# Designing an antibody against D-ribose pyranase

A protein surface that mixes charged and nonpolar groups poses a problem of balance. A binder must cover the nonpolar atoms while compensating the polar groups that it takes out of water. The site considered here, on D-ribose pyranase from Clostridium perfringens, was of this kind, with lysines and acidic residues surrounding phenylalanines and isoleucines on neighboring helices and strands.

Target sequence: MRKTSLLNSNISSVISKMGHTDMLAIGDCGLPIPKETERIDLALIKGVPGFIETLKAILEELQVEEVLIAKETEKVSPELFTKIKEIIKDTKITFISHEELKKELKDCKAVVRTGEQTPYANIILKSGVVF

Starting antibody Fv: VH: QVQLVQSGAEVKKPGASVKVSCKAFGYTFTKREMHWVRQAPGQGLEWVGWINPIKGKTNYAQKFQGRVTMTRDTSISTAYMELSRLRSDDTAVYYCARDRNAPGELDIWGQGTMVTVSS VL: DIQMTQSPSSVSASVGDRVTIACRASESIYFNLNWYQQRPGKAPQLLIYAADFLQSGVPSRFSGSGSGTDFTLTINSLQPEDFATYYCQQNFNRHTTFGGGTKLEIK

All structures and outcomes described here came from a predictive model, not from measurement, and real binding may differ.

Residues were numbered sequentially along each chain, rather than by an antibody convention. Antibody residues carry the label VH or VL, and the loops that usually contact a target are called CDRs. Each trial altered the best design so far, called the template, and was compared with it.

## Trial 1. VL position 30

Benchmarked against the starting template, the variant with Y to S at position 30 of VL ranked far lower for predicted binding. This CDR-L1 tyrosine had rested against target strand residues T94 and I96. With serine, the complex could not be modelled reliably, possibly because so small a side chain left that surface uncovered. The template was retained.

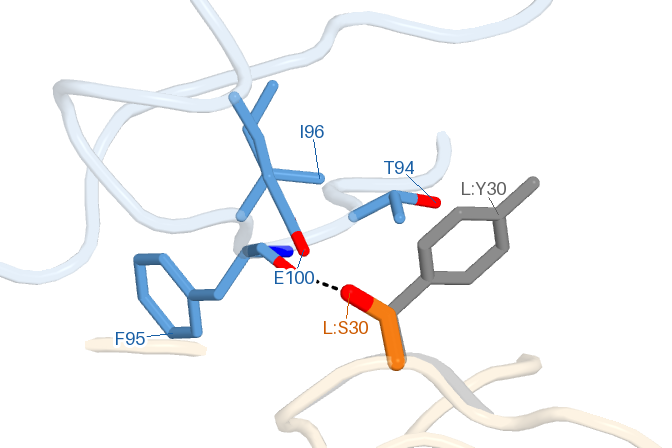
Y to S at VL position 30, with the old side chain in gray, the new one in orange, and target T94, F95, I96 and E100 in blue. Dashes in these pictures mark polar contacts in a single prediction; some don't hold up in repeat predictions, and the text doesn't count them.

## Trial 2. VL position 32

The net result of N to V at position 32 of VL was much poorer predicted binding. The CDR-L1 asparagine had lain against target F95 and hydrogen-bonded to its backbone. A valine side chain cannot form that bond, which may explain why no dependable binding arrangement emerged. The change was discarded.

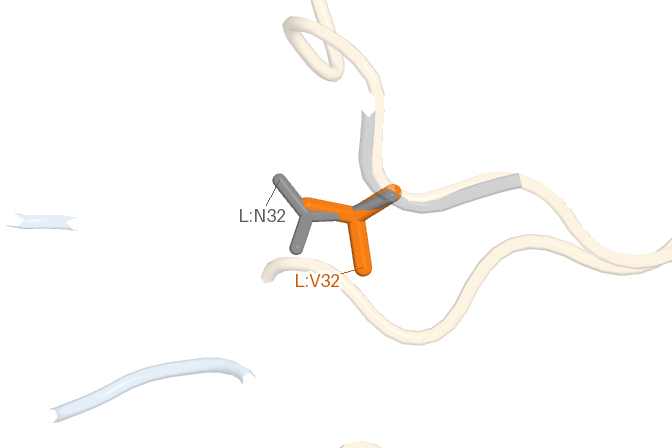
N to V at VL position 32, with the old binder superimposed on the new pose and no target residue near enough to draw.

## Trial 3. VH position 100

After R to K at position 100 of VH, predicted binding was worse than that of the template. This CDR-H3 arginine had packed against target E74 and formed a salt bridge with it. Lysine preserved the charge, yet the antibody's placement became uncertain, suggesting that the reach or broad guanidinium group of arginine mattered too. Arginine stayed.

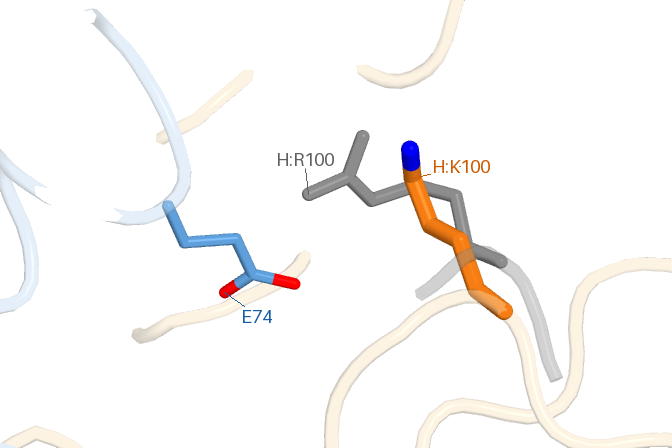
R to K at VH position 100, beside target E74.

## Trial 4. VL position 53

Compared with the template, the variant with F to E at position 53 of VL ranked far lower for computed binding. The CDR-L2 phenylalanine had contacted target helix residues K71 and K75. Although glutamate could in principle pair with either lysine, no convincing complex resulted. A ring probably suited their long hydrocarbon stems better, and phenylalanine was kept.

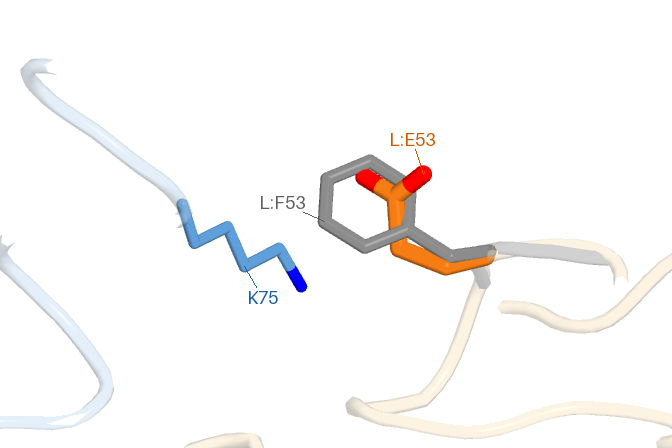
F to E at VL position 53, near target K75, with the old binder overlaid on the new pose.

## Trial 5. VL positions 30 and 49

Taken together, Y to H at position 30 and Y to F at position 49 of VL left predicted binding essentially unaffected. VL H30 still covered target T94 and I96, and the framework residue VL F49 still met target E74, although VH N101 and VH A102 lost hydrogen bonds to target P78 and E74, respectively. Both new rings appeared to be adequate substitutes, but neither was tested alone or carried forward.

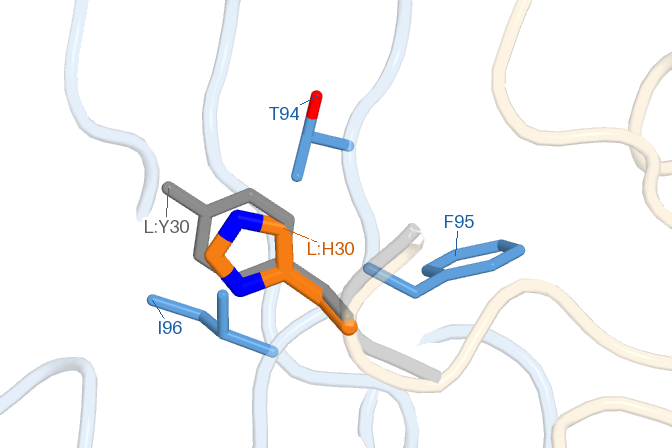
Y to H at VL position 30, with target T94, F95 and I96.

## Trial 6. VH position 57

With K to R at position 57 of VH, binding was expected to be far worse than that of the template. The CDR-H2 lysine had lain against target loop residue D90 in a salt bridge. Arginine offered the same charge but gave no trustworthy pose, and the contacts did not explain so large a loss. The template stood.

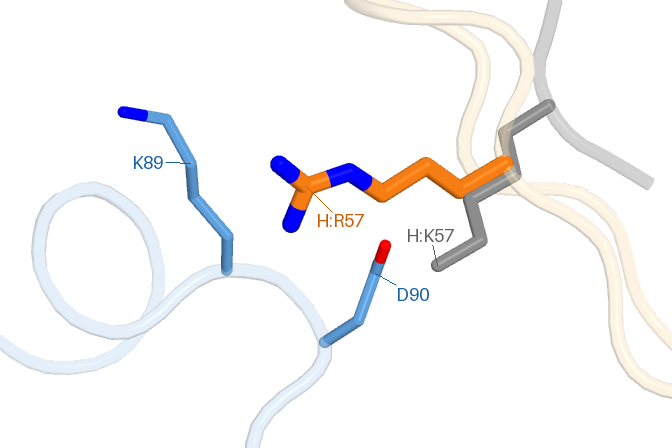
K to R at VH position 57, with target K89 and D90.

## Trial 7. VL position 53

Set against the template, the variant with F to Q at position 53 of VL ranked far lower for predicted binding. Without the ring that had touched target K71 and K75, the antibody again had no well-defined placement. Because glutamine is neutral, the missing ring seemed a likelier cause of both losses at this position than the charge of glutamate. The change was dropped.

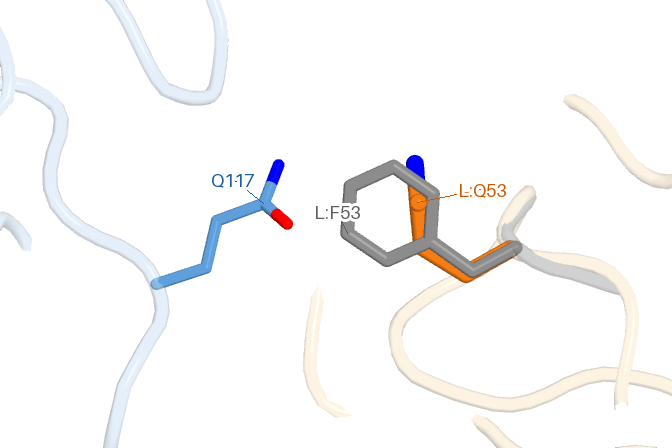
F to Q at VL position 53, with target Q117 and the old binder superimposed on the new pose.

## Trial 8. VL position 92

The upshot of F to Y at position 92 of VL was improved predicted binding. The CDR-L3 ring kept its packing against target K92 and T94 and added a hydrogen bond to target K92. Nearby, VL F31 gained contact with target F95. The hydroxyl plausibly helped by supplying a polar partner without sacrificing the ring. This variant became the template.

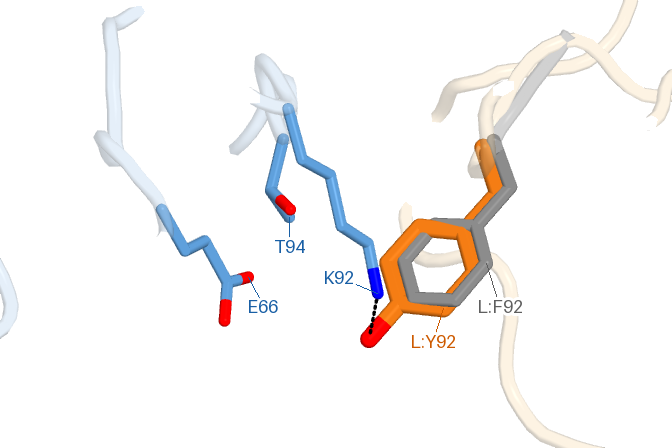
F to Y at VL position 92, with target E66, K92 and T94.

## Trial 9. VH position 102

Following A to Q at position 102 of VH, modelled binding was far worse than that of the new template. The CDR-H3 alanine had sat against target F81 and F95. A polar amide may have fitted poorly beside these rings, though the variant's structure was too uncertain to show it. The change was not adopted.

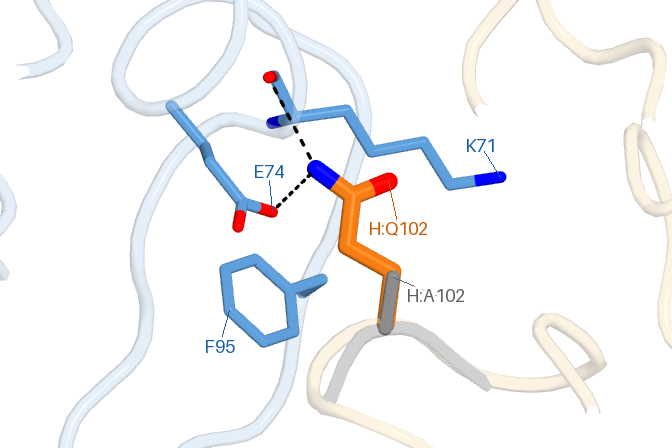
A to Q at VH position 102, with target K71, E74 and F95 and the old binder overlaid on the new pose.

## Trial 10. VH position 55

Relative to the template, the variant with K to R at position 55 of VH ranked about equally for predicted binding. The CDR-H2 lysine had made no persistent contact, whereas arginine leaned on target K89 and formed a salt bridge with target D90. Meanwhile, VH P103 lost its packing against target K85, perhaps offsetting the gain. Lysine was retained.

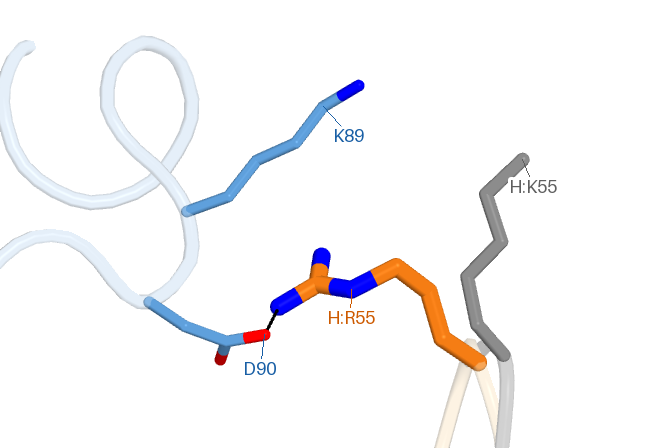
K to R at VH position 55, with target K89 and D90.

## Trial 11. VH position 102

The net effect of A to K at position 102 of VH was improved computed binding. Lysine kept the contacts with target F81 and F95, extended to target I93 and hydrogen-bonded to that residue's backbone, while its own backbone bonded to target E74. Elsewhere, VL A50 gained packing against target F95 and VL R94 against target D90, although VL F31 lost its contacts with target F95.

Lysine probably suited this position because its hydrocarbon stem could cross nonpolar side chains and deliver an amino group to a backbone carbonyl. The variant became the template.

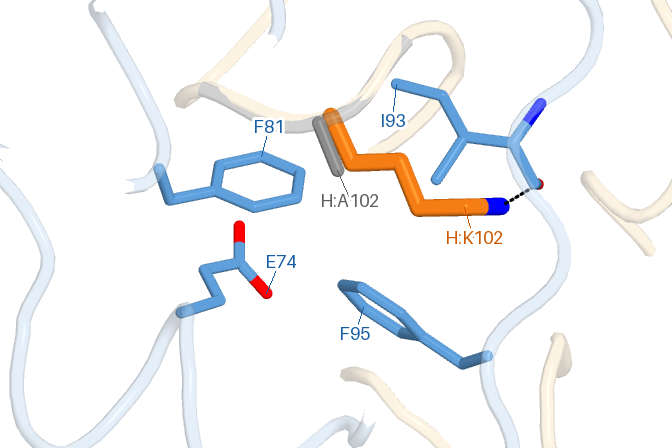
A to K at VH position 102, with target E74, F81, I93 and F95.

## Trial 12. VH position 101

After N to M at position 101 of VH, binding was predicted to be worse than that of the template. The CDR-H3 asparagine had touched target F81 and made side-chain hydrogen bonds to target T82 and K85. Methionine packed against target E74, P78 and F81 and kept a backbone bond to target K85, but the side-chain bonds disappeared, as did the contacts of VL R94 with target D90. Broader packing apparently did not repay these losses, and asparagine stayed.

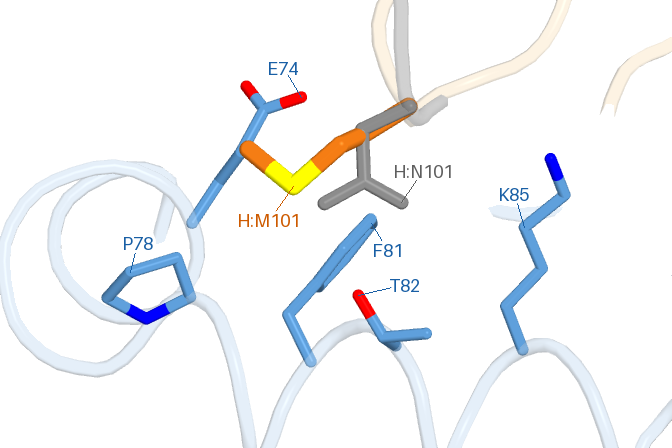
N to M at VH position 101, with target E74, P78, F81, T82 and K85.

## Trial 13. VL position 53

Benchmarked against the template, the variant with F to Y at position 53 of VL ranked about level for predicted binding. Tyrosine lay against target K71 and K75 just as phenylalanine had, with some exchange of contacts elsewhere. This supported the inference that the position favored an aromatic ring, with no evident benefit from a hydroxyl. The template was unchanged.

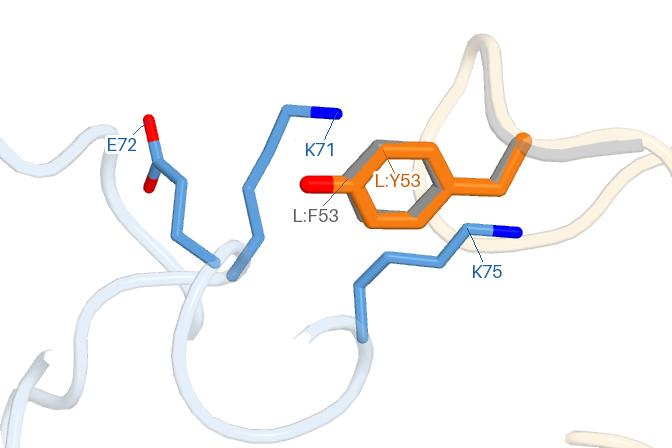
F to Y at VL position 53, with target K71, E72 and K75.

## Trial 14. VH position 57

On balance, K to N at position 57 of VH left expected binding about the same. A hydrogen bond replaced the salt bridge to target D90, and VH N52 also bonded to that aspartate, while VL R94 lost contact with it. A positive charge at VH position 57 therefore seemed dispensable in this template. The change was not carried forward.

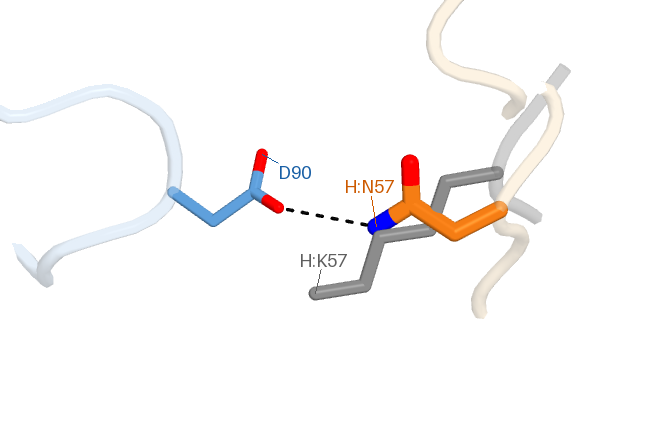
K to N at VH position 57, beside target D90.

## Trial 15. VL positions 31 and 92

With F to V at position 31 and Y to K at position 92 of VL, predicted binding was better than that of the template. In CDR-L1, valine kept the contacts with target K71 and I96 and exchanged target S97 for F95. VL K92 still packed against target T94, but brought its charge close to target K92, a potentially repulsive pairing.

Elsewhere, VL N93 gained a hydrogen bond to target K92, VH N101 bonded to target E74 in place of T82, and VH K102 reached target T94, while VH K57 lost its salt bridge. The benefit may have come from this wider adjustment and could not be assigned to either change alone. Both entered the template.

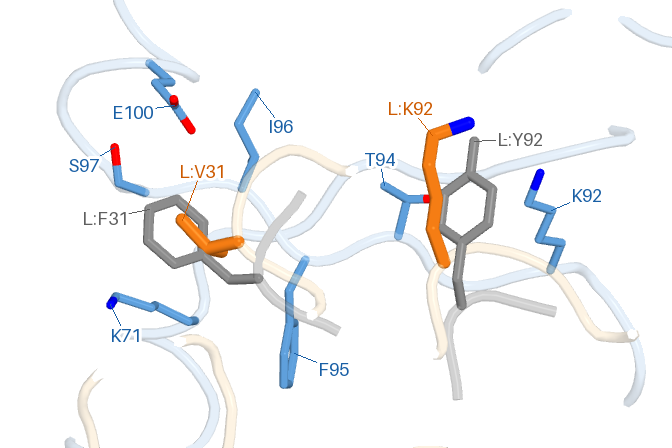
F to V at VL position 31 and Y to K at VL position 92, with target residues including K71, K92, T94, F95 and I96.

## Trial 16. VH position 102

Compared with the updated template, the variant with K to Q at position 102 of VH ranked far lower for modelled binding. Glutamine hydrogen-bonded to target E74 and touched target F81 and F95, but lacked the lysine's packing against target I93 and T94 and its bond to the target I93 backbone. Since glutamine had also fared much worse than alanine, its amide may have been unfavorable in itself here. Lysine remained.

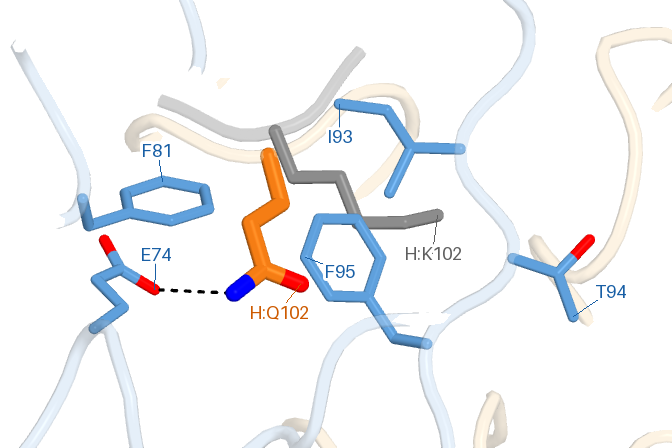
K to Q at VH position 102, with target E74, F81, I93, T94 and F95.

## Trial 17. VL position 30

The result of Y to S at position 30 of VL, now made in the later template, was poorer predicted binding. Where tyrosine had covered target T94 and I96, serine only grazed target F95 and I96. A salt bridge present in this template between VH K55 and target D90 was also lost. The penalty was milder than in trial 1 but again pointed to the value of a ring, and tyrosine was kept.

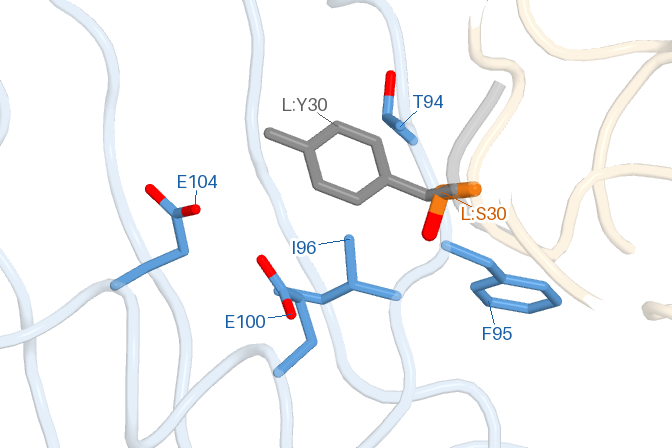
Y to S at VL position 30, with target T94, F95, I96, E100 and E104.

## Trial 18. VL position 94

After R to Y at position 94 of VL, computed binding was on par with that of the template. The CDR-L3 tyrosine preserved the arginine's hydrogen bond to the backbone of target D90 and added packing against target K92, while VH K55 lost its salt bridge. Gains and losses appeared to cancel, and arginine was retained.

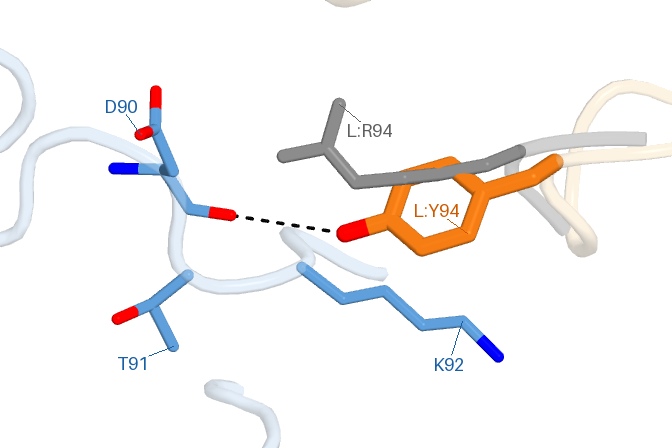
R to Y at VL position 94, with target D90, T91 and K92.

## Trial 19. VL position 32

Set against the template, the variant with N to A at position 32 of VL ranked lower for predicted binding. Alanine made no lasting contact, giving up both the packing against target F95 and the bond to its backbone. VH N101 also lost contacts, and a new salt bridge between VH K102 and target E74 apparently did not compensate. As with valine, the missing amide was a plausible cause. The change was rejected.

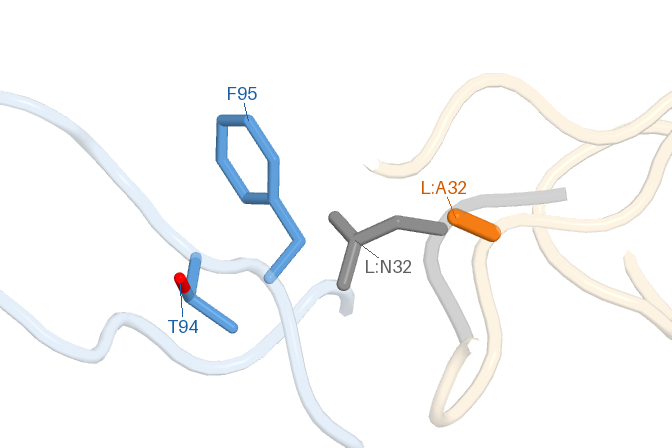
N to A at VL position 32, with target T94 and F95.

## The final design

The best design was the template established in trial 15, which ranked far above the starting antibody for predicted binding. It carried A to K at position 102 of VH, F to V at position 31 of VL, and F to K, by way of Y, at position 92 of VL. Its interface was modelled with confidence.

Final sequence: VH: QVQLVQSGAEVKKPGASVKVSCKAFGYTFTKREMHWVRQAPGQGLEWVGWINPIKGKTNYAQKFQGRVTMTRDTSISTAYMELSRLRSDDTAVYYCARDRNKPGELDIWGQGTMVTVSS VL: DIQMTQSPSSVSASVGDRVTIACRASESIYVNLNWYQQRPGKAPQLLIYAADFLQSGVPSRFSGSGSGTDFTLTINSLQPEDFATYYCQQNKNRHTTFGGGTKLEIK

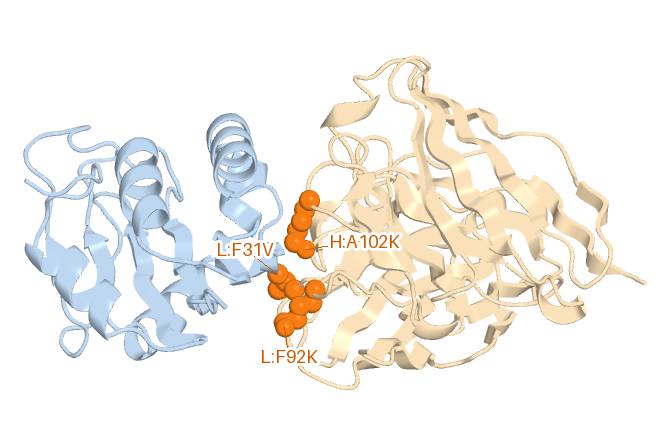
The whole final complex, with the target in pale blue, the binder in pale orange and the side chains that differ from the start as orange spheres.

## What the target asked of a binder

The predictions favored a binder that covered the target strand from K92 to I96 and hydrogen-bonded to its backbone. Lysine at VH position 102 and asparagine at VL position 32 supplied those bonds, while a ring at VL position 30 covered target T94 and I96. At VL position 92, tyrosine was preferred to phenylalanine, and lysine did better still in a variant that also had valine at VL position 31.

Along the target helices, the predictions favored an aromatic ring at VL position 53 against target K71 and K75, arginine at VH position 100 opposite target E74, and a hydrogen-bonding asparagine at VH position 101. Around target D90 there was more latitude, since arginine at VH position 55, asparagine at VH position 57 and tyrosine at VL position 94 were each tolerated without gain.

The changes to avoid, by these predictions, were removal of the rings at VL positions 30 and 53, loss of the amides at VL position 32 and VH position 101, and glutamine at VH position 102. Conserving charge was no safeguard, as lysine at VH position 100 and arginine at VH position 57 showed. At this site, side-chain shape and the placement of hydrogen bonds appeared to be better guides than charge alone.